# Nanobody variants against a Shewanella DUF4406 protein

The target was a DUF4406 domain-containing protein from Shewanella: MITTYIAGPISGNVEANKQAFFKAAEQLAETGRVVLHSAGLPFGLTEPQYMDICYAMIRACNEIVMLPGWRRSAGATAEYYYAKKIGIKIVFVPTGIDIERGMSLVS

The starting nanobody, numbered sequentially along its chain, was: EVQLVESGGGLVQPGGSLRLSCAASGFTFSLYFMSWVRQAPGKGLEWVATILHDGSFADYVDSVQGRFTISRDNAKKSLYLQMNSLRAEDTAVYYCAREDPSDDPDGNGIDKRGQGTLVTVSS

The predicted pose of the binder on its target:
Amino acid sequence: MITTYIAGPISGNVEANKQAFFKAAEQLAETGRVVLHSAGLPFGLTEPQYMDICYAMIRACNEIVMLPGWRRSAGATAEYYYAKKIGIKIVFVPTGIDIERGMSLVS
Amino acid sequence: EVQLVESGGGLVQPGGSLRLSCAASGFTFSLYFMSWVRQAPGKGLEWVATILHDGSFADYVDSVQGRFTISRDNAKKSLYLQMNSLRAEDTAVYYCAREDPSDDPDGNGIDKRGQGTLVTVSS
């Protein structure tokens, strides 16, 4: 069973960025994946609290998907290096294509 | 001192190919994401492509997807851009750039670039 964490930017254009998480989660779930991400977490936590929760979610997964724009997010970049260090499979979504097409292009 | 030196530009006909090179020195090349950016006459800088430090992933602006290939050789501290099926709109000065992993959504993500190499696509 594939358990996937979605990483990507939230800050900046917050609403559009969150919709990218929700759309990616829907598409991944249609493949039979169990999907975790932070876009639905409640407002009002500190950055350390958000990162603690996100790292716990990453450890619960065996795959991480990096959404476009992740290199502009300190949080998503930290999650990339964390996932790499602990040996989780990393999948990148290229800029300008959706997650379903990005997943099919990566071997 | 960090230095990035681009080469390989020139005049080429539409549909032609060029391979750009960038020699890096003064920093640990294998620790940095590297990019090509370009500036067409009278325009601002446009991001073209980025390759991760270990070469595991490369990403491209939509207009060059499928035509350009970014690559790197960490042993030679070199970055490359293979440009195929060139078009007039690809005419620009191309810059090799080292990415800055900052949390600045308004920044261009580049902390160092070279002097550039001119690519002219013309009949």

Every structure and effect on binding described here was computed, not measured in an experiment.

1. S102E changed a serine in the binder's CDR3 that only grazed target R72. The prediction was that binding went sharply down, so the starting design remained the current lead. The variant could not be reliably placed on the target, and the serine's slight contact did not explain so large a loss.

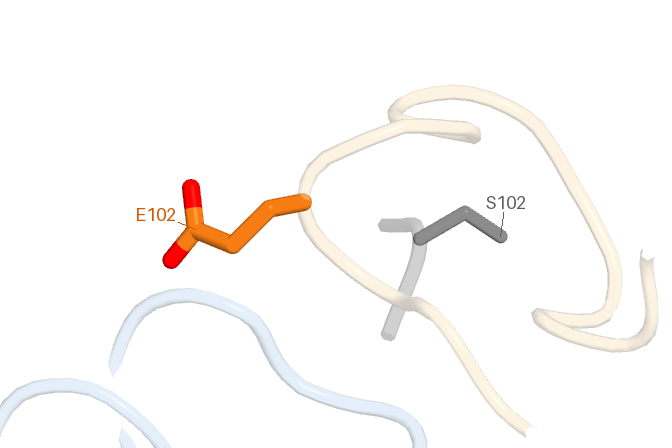
S102E on the earlier design's pose, with the old side chain gray and the new one orange; target residues, blue in close-ups, are too distant to appear. Only one of the repeated predictions is pictured each time, with dashes for its possible hydrogen bonds; only those that persist from model to model count as bonds in the text.

2. H53E replaced a CDR2 histidine that rested against the target's helical residues Y80 and K84. It was classed as strongly enhancing predicted affinity and became the current lead. The glutamate still lay against Y80, but also hydrogen-bonded to it and formed a salt bridge with K84. Pairing an acid with that lysine probably drove the gain.

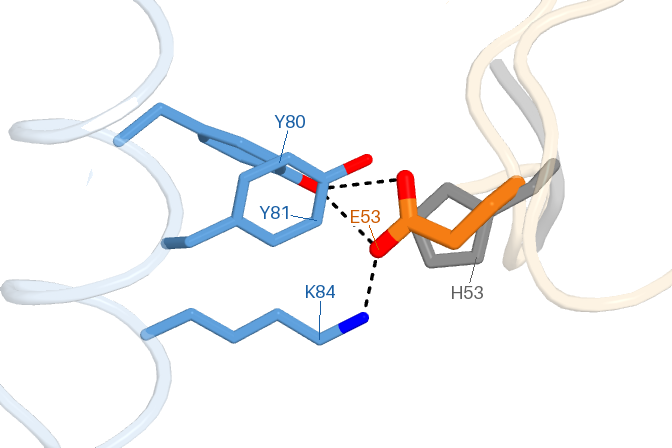
H53E with target Y80, Y81 and K84.

3. S102N altered the CDR3 serine, whose backbone now hydrogen-bonded to that of target S73. Placed in the current lead, it left predicted binding about where it was and was not kept. The asparagine made no lasting contact, and binder D103 let go of target R72 and A74, suggesting that these contacts contributed little at this stage.

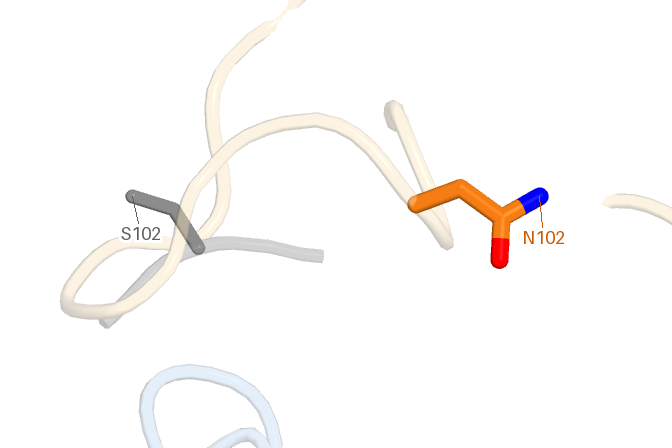
S102N, with the old binder overlaid on the new pose and no target residue close enough to show.

4. E53S/D59L changed the binder glutamate that held target Y80 and K84, along with a CDR2 aspartate that touched target P94 and hydrogen-bonded to T95. The variant lost much of its predicted affinity and was dropped. No dependable pose emerged. Losing either set of polar contacts could have been responsible.

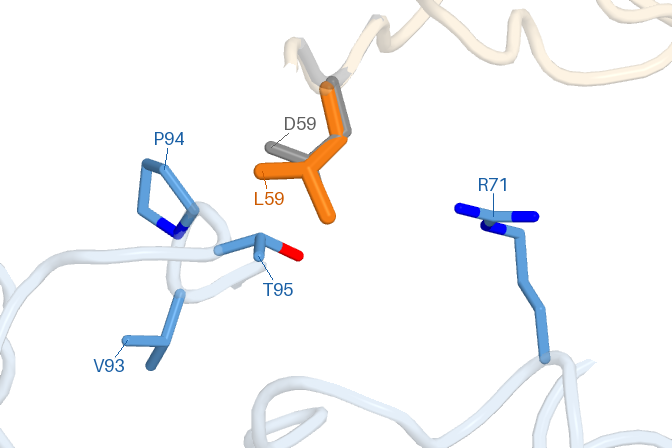
D59L on the earlier pose, with target R71, V93, P94 and T95.

5. E99D shortened the CDR3 acid that formed a salt bridge with target R71. Versus the current lead, it was predicted to bind far worse and was set aside. The aspartate had no consistent contact with the target. Since the charge was unchanged, the position of the carboxylate probably mattered.

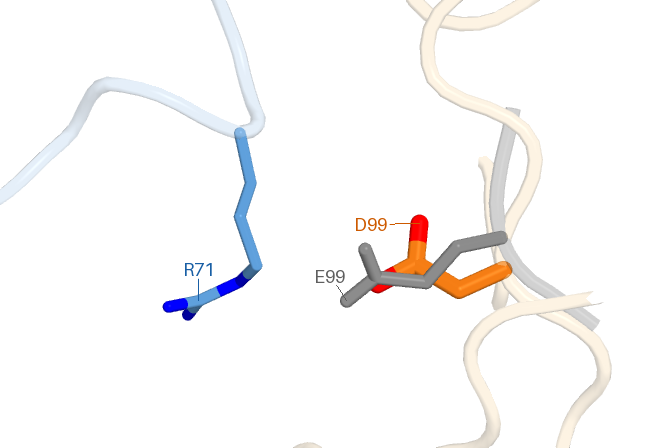
E99D with target R71.

6. E53Y/D103Y replaced two binder acids: E53, the partner of target Y80 and K84, and D103 in CDR3, which hydrogen-bonded with target S11, R72 and A74. The computed call was a steep drop in binding, and neither change was kept. The model found no convincing complex. Lost charge or added bulk at either site may have been the cause.

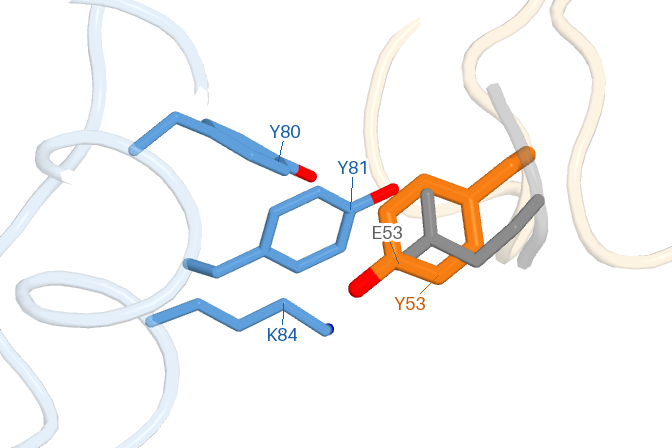
E53Y with target Y80, Y81 and K84.

7. L52Y changed a CDR2 leucine nestled against target W70, Y80 and F92. The prediction classed it as strongly affinity-reducing, so leucine stayed. The variant's placement was uncertain, but a larger, rigid side chain with a polar tip plausibly fitted this aromatic patch poorly.

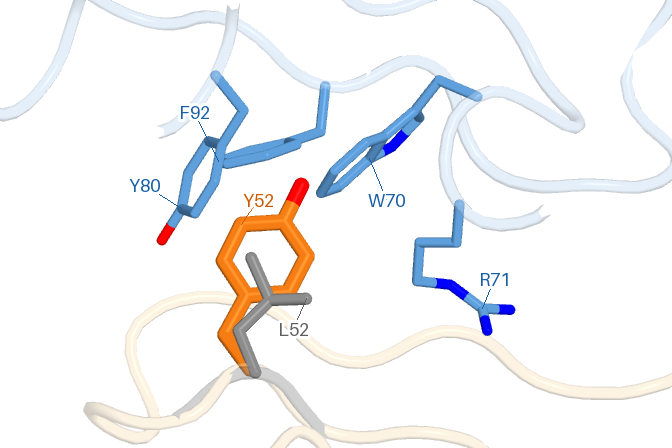
L52Y on the earlier pose, with target W70, R71, Y80 and F92.

8. D54R reversed the charge of a CDR2 aspartate paired with target K84. In the current lead, it shifted modelled binding very unfavorably and was discarded. No reliable pose was found. Arginine could not preserve the salt bridge and would probably have repelled the lysine.

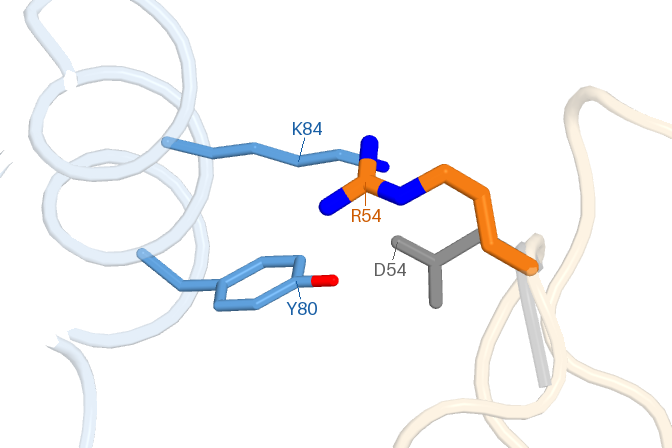
D54R on the earlier pose, with target Y80 and K84.

9. L52W/D59F put aromatic rings at two CDR2 positions, one facing target W70, Y80 and F92, the other target P94 and T95. The variant lost a great deal of predicted affinity and was not pursued. Its binding mode was unresolved. Crowding by tryptophan or loss of the aspartate's hydrogen bonds could have contributed, but their effects could not be separated.

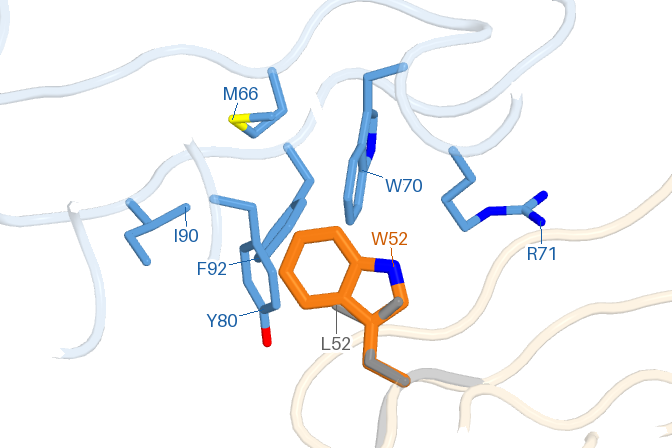
L52W on the earlier pose, with target M66, W70, R71, Y80, I90 and F92.

10. N108L replaced a CDR3 asparagine that had no stable contact with the target. The variant was predicted to bind better than the current lead and took its place. The leucine only brushed target R72, too little to explain the gain. An effect on the shape of CDR3 was one possibility.

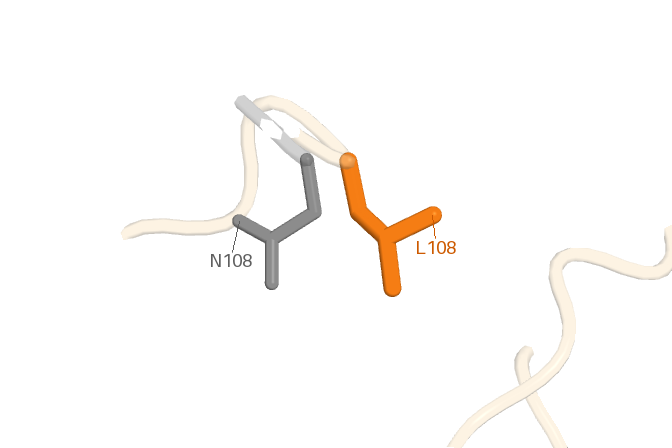
N108L, with no target residue near enough to draw.

11. D100V/G107D changed two CDR3 residues near target R72: an aspartate that hydrogen-bonded to it through the backbone and a glycine that grazed it. Predicted binding went up, and both changes joined the current lead. Their own contacts stayed the same, but binder S102 gained hydrogen bonds to target R72 and the A74 backbone, while binder W47 lost contact with target T95. The pair may have seated the loop better, though neither change could be credited alone.

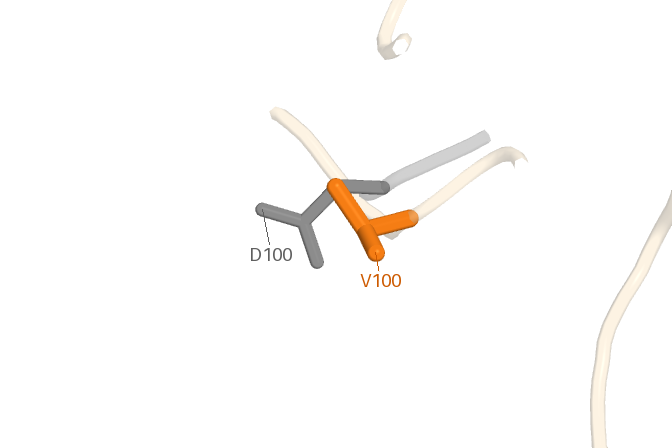
D100V, with no target residue within drawing distance.

12. L52G removed the binder side chain lying against target W70, Y80 and F92. It was classed as greatly reducing computed affinity and was dropped. Glycine made no lasting contact, and binder D54 lost its salt bridge to target K84. Binder F57 picked up contacts with target W70 and R71, apparently without making up for the missing leucine.

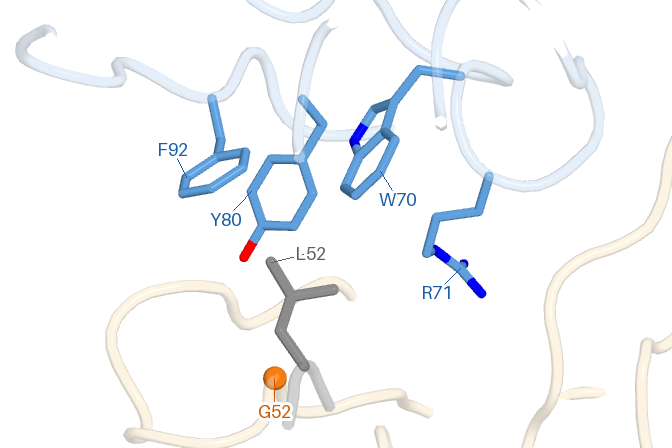
L52G with target W70, R71, Y80 and F92.

13. T50D replaced a CDR2 threonine that lay against target R71 and hydrogen-bonded to it. Added to the current lead, it moved predicted binding sharply downward and was not retained. The aspartate formed a salt bridge with R71, but binder V100 and S102 lost their hydrogen bonds to target R72, and S102 also lost its backbone bond to target S73. The new charge may have disturbed how CDR3 met this loop.

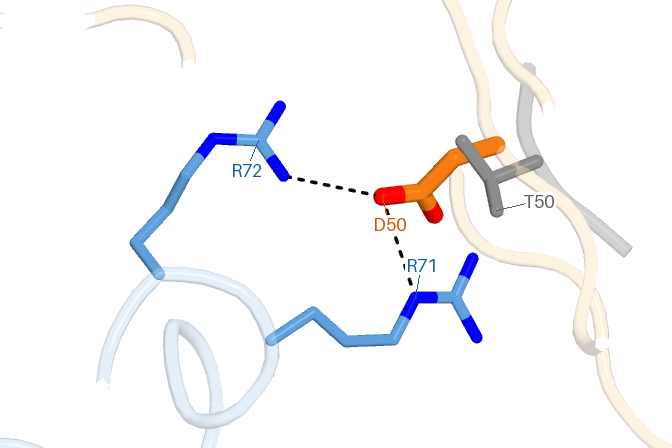
T50D with target R71 and R72.

14. S102N revisited the CDR3 serine, which now hydrogen-bonded to target R72 and the backbones of S73 and A74. The variant roughly kept its predicted affinity, and serine stayed. Asparagine preserved those bonds and added some packing against R72. Backbone pairing need not depend on a particular side chain, which may explain the tolerance.

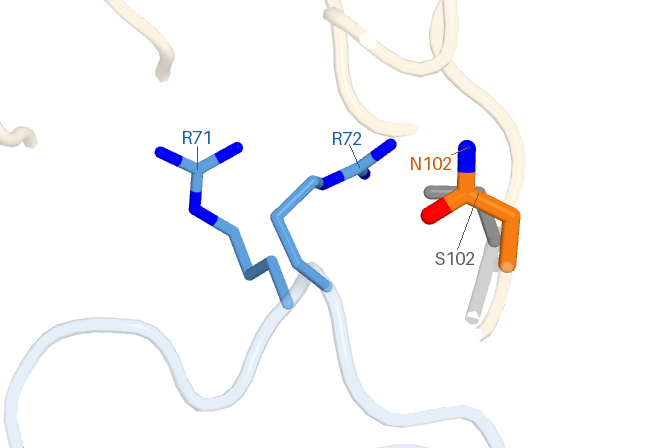
S102N with target R71 and R72.

15. T50E/D103M changed the binder threonine beside target R71 and the CDR3 aspartate that touched target A74 and hydrogen-bonded to its backbone. Against the current lead, it was expected to bind far worse and was set aside. The model could not settle on a pose. A longer acid may have crowded the first site, or methionine may have cost the hydrogen bond at the second.

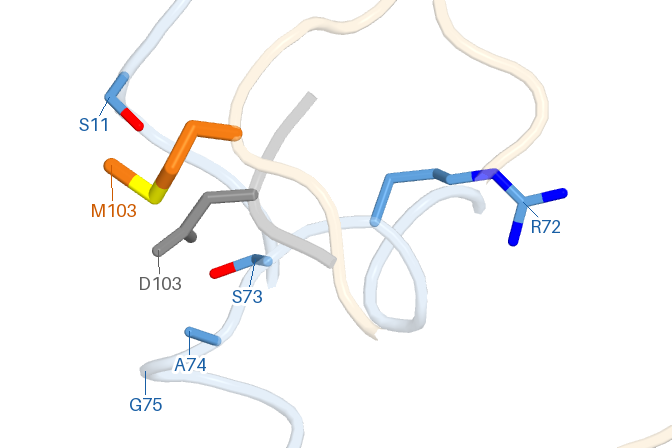
D103M with target S11, R72, S73, A74 and G75.

16. E99D again shortened the CDR3 glutamate, which now formed salt bridges with both target R71 and R72. The call was a large fall in predicted binding, so glutamate stayed. This time aspartate kept both bridges, but binder S102 lost its hydrogen bonds to target R72 and A74. Reaching the arginines with a shorter side chain may have pulled the loop out of position.

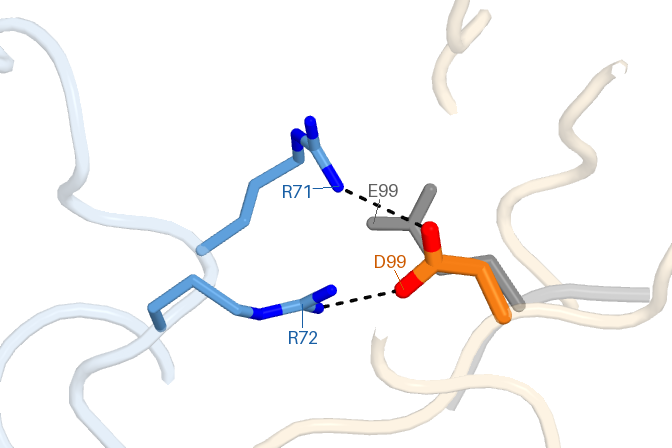
E99D with target R71 and R72.

The best design overall came from variant 11, carried H53E/D100V/G107D/N108L, and was predicted to bind far better than the start, with a confidently modelled interface: EVQLVESGGGLVQPGGSLRLSCAASGFTFSLYFMSWVRQAPGKGLEWVATILEDGSFADYVDSVQGRFTISRDNAKKSLYLQMNSLRAEDTAVYYCAREVPSDDPDDLGIDKRGQGTLVTVSS

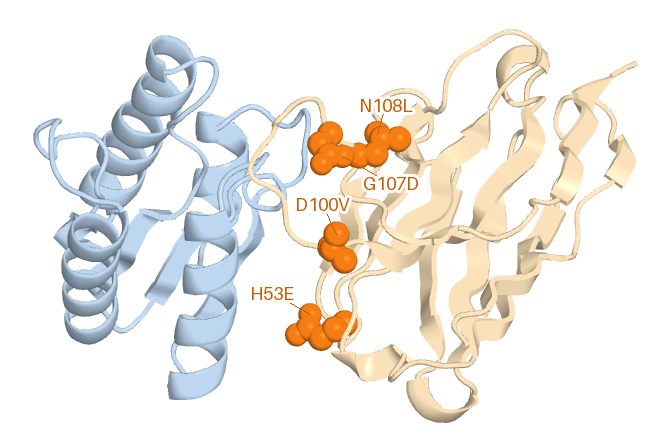
The final complex, with the target pale blue, the binder pale orange and the side chains that differ from the start as orange spheres.

The predictions favored a binder that met the target's basic residues with well-placed acids: E53 and D54 for target K84, and E99, with the full reach of glutamate, for target R71 and R72. At the target's aromatic patch of W70, Y80 and F92, they preferred a medium-sized hydrophobic residue, L52, supported by the binder's F33 and F57 rings, which were never varied.

Along target R71 to A74, the models favored neutral threonine at binder position 50 and a small polar residue, serine or asparagine, at 102. In CDR3, L108 and the V100/D107 pair helped, perhaps indirectly. Binder D59 and D103 supplied hydrogen bonds to target T95 and A74, respectively, though neither was changed alone.

The predictions argued against glycine or bulky aromatics at binder position 52, a positive charge at 54, a shorter acid at 99, and extra acids at 50 or 102. Even beside the target's arginines, a new salt bridge was no guarantee of better predicted binding.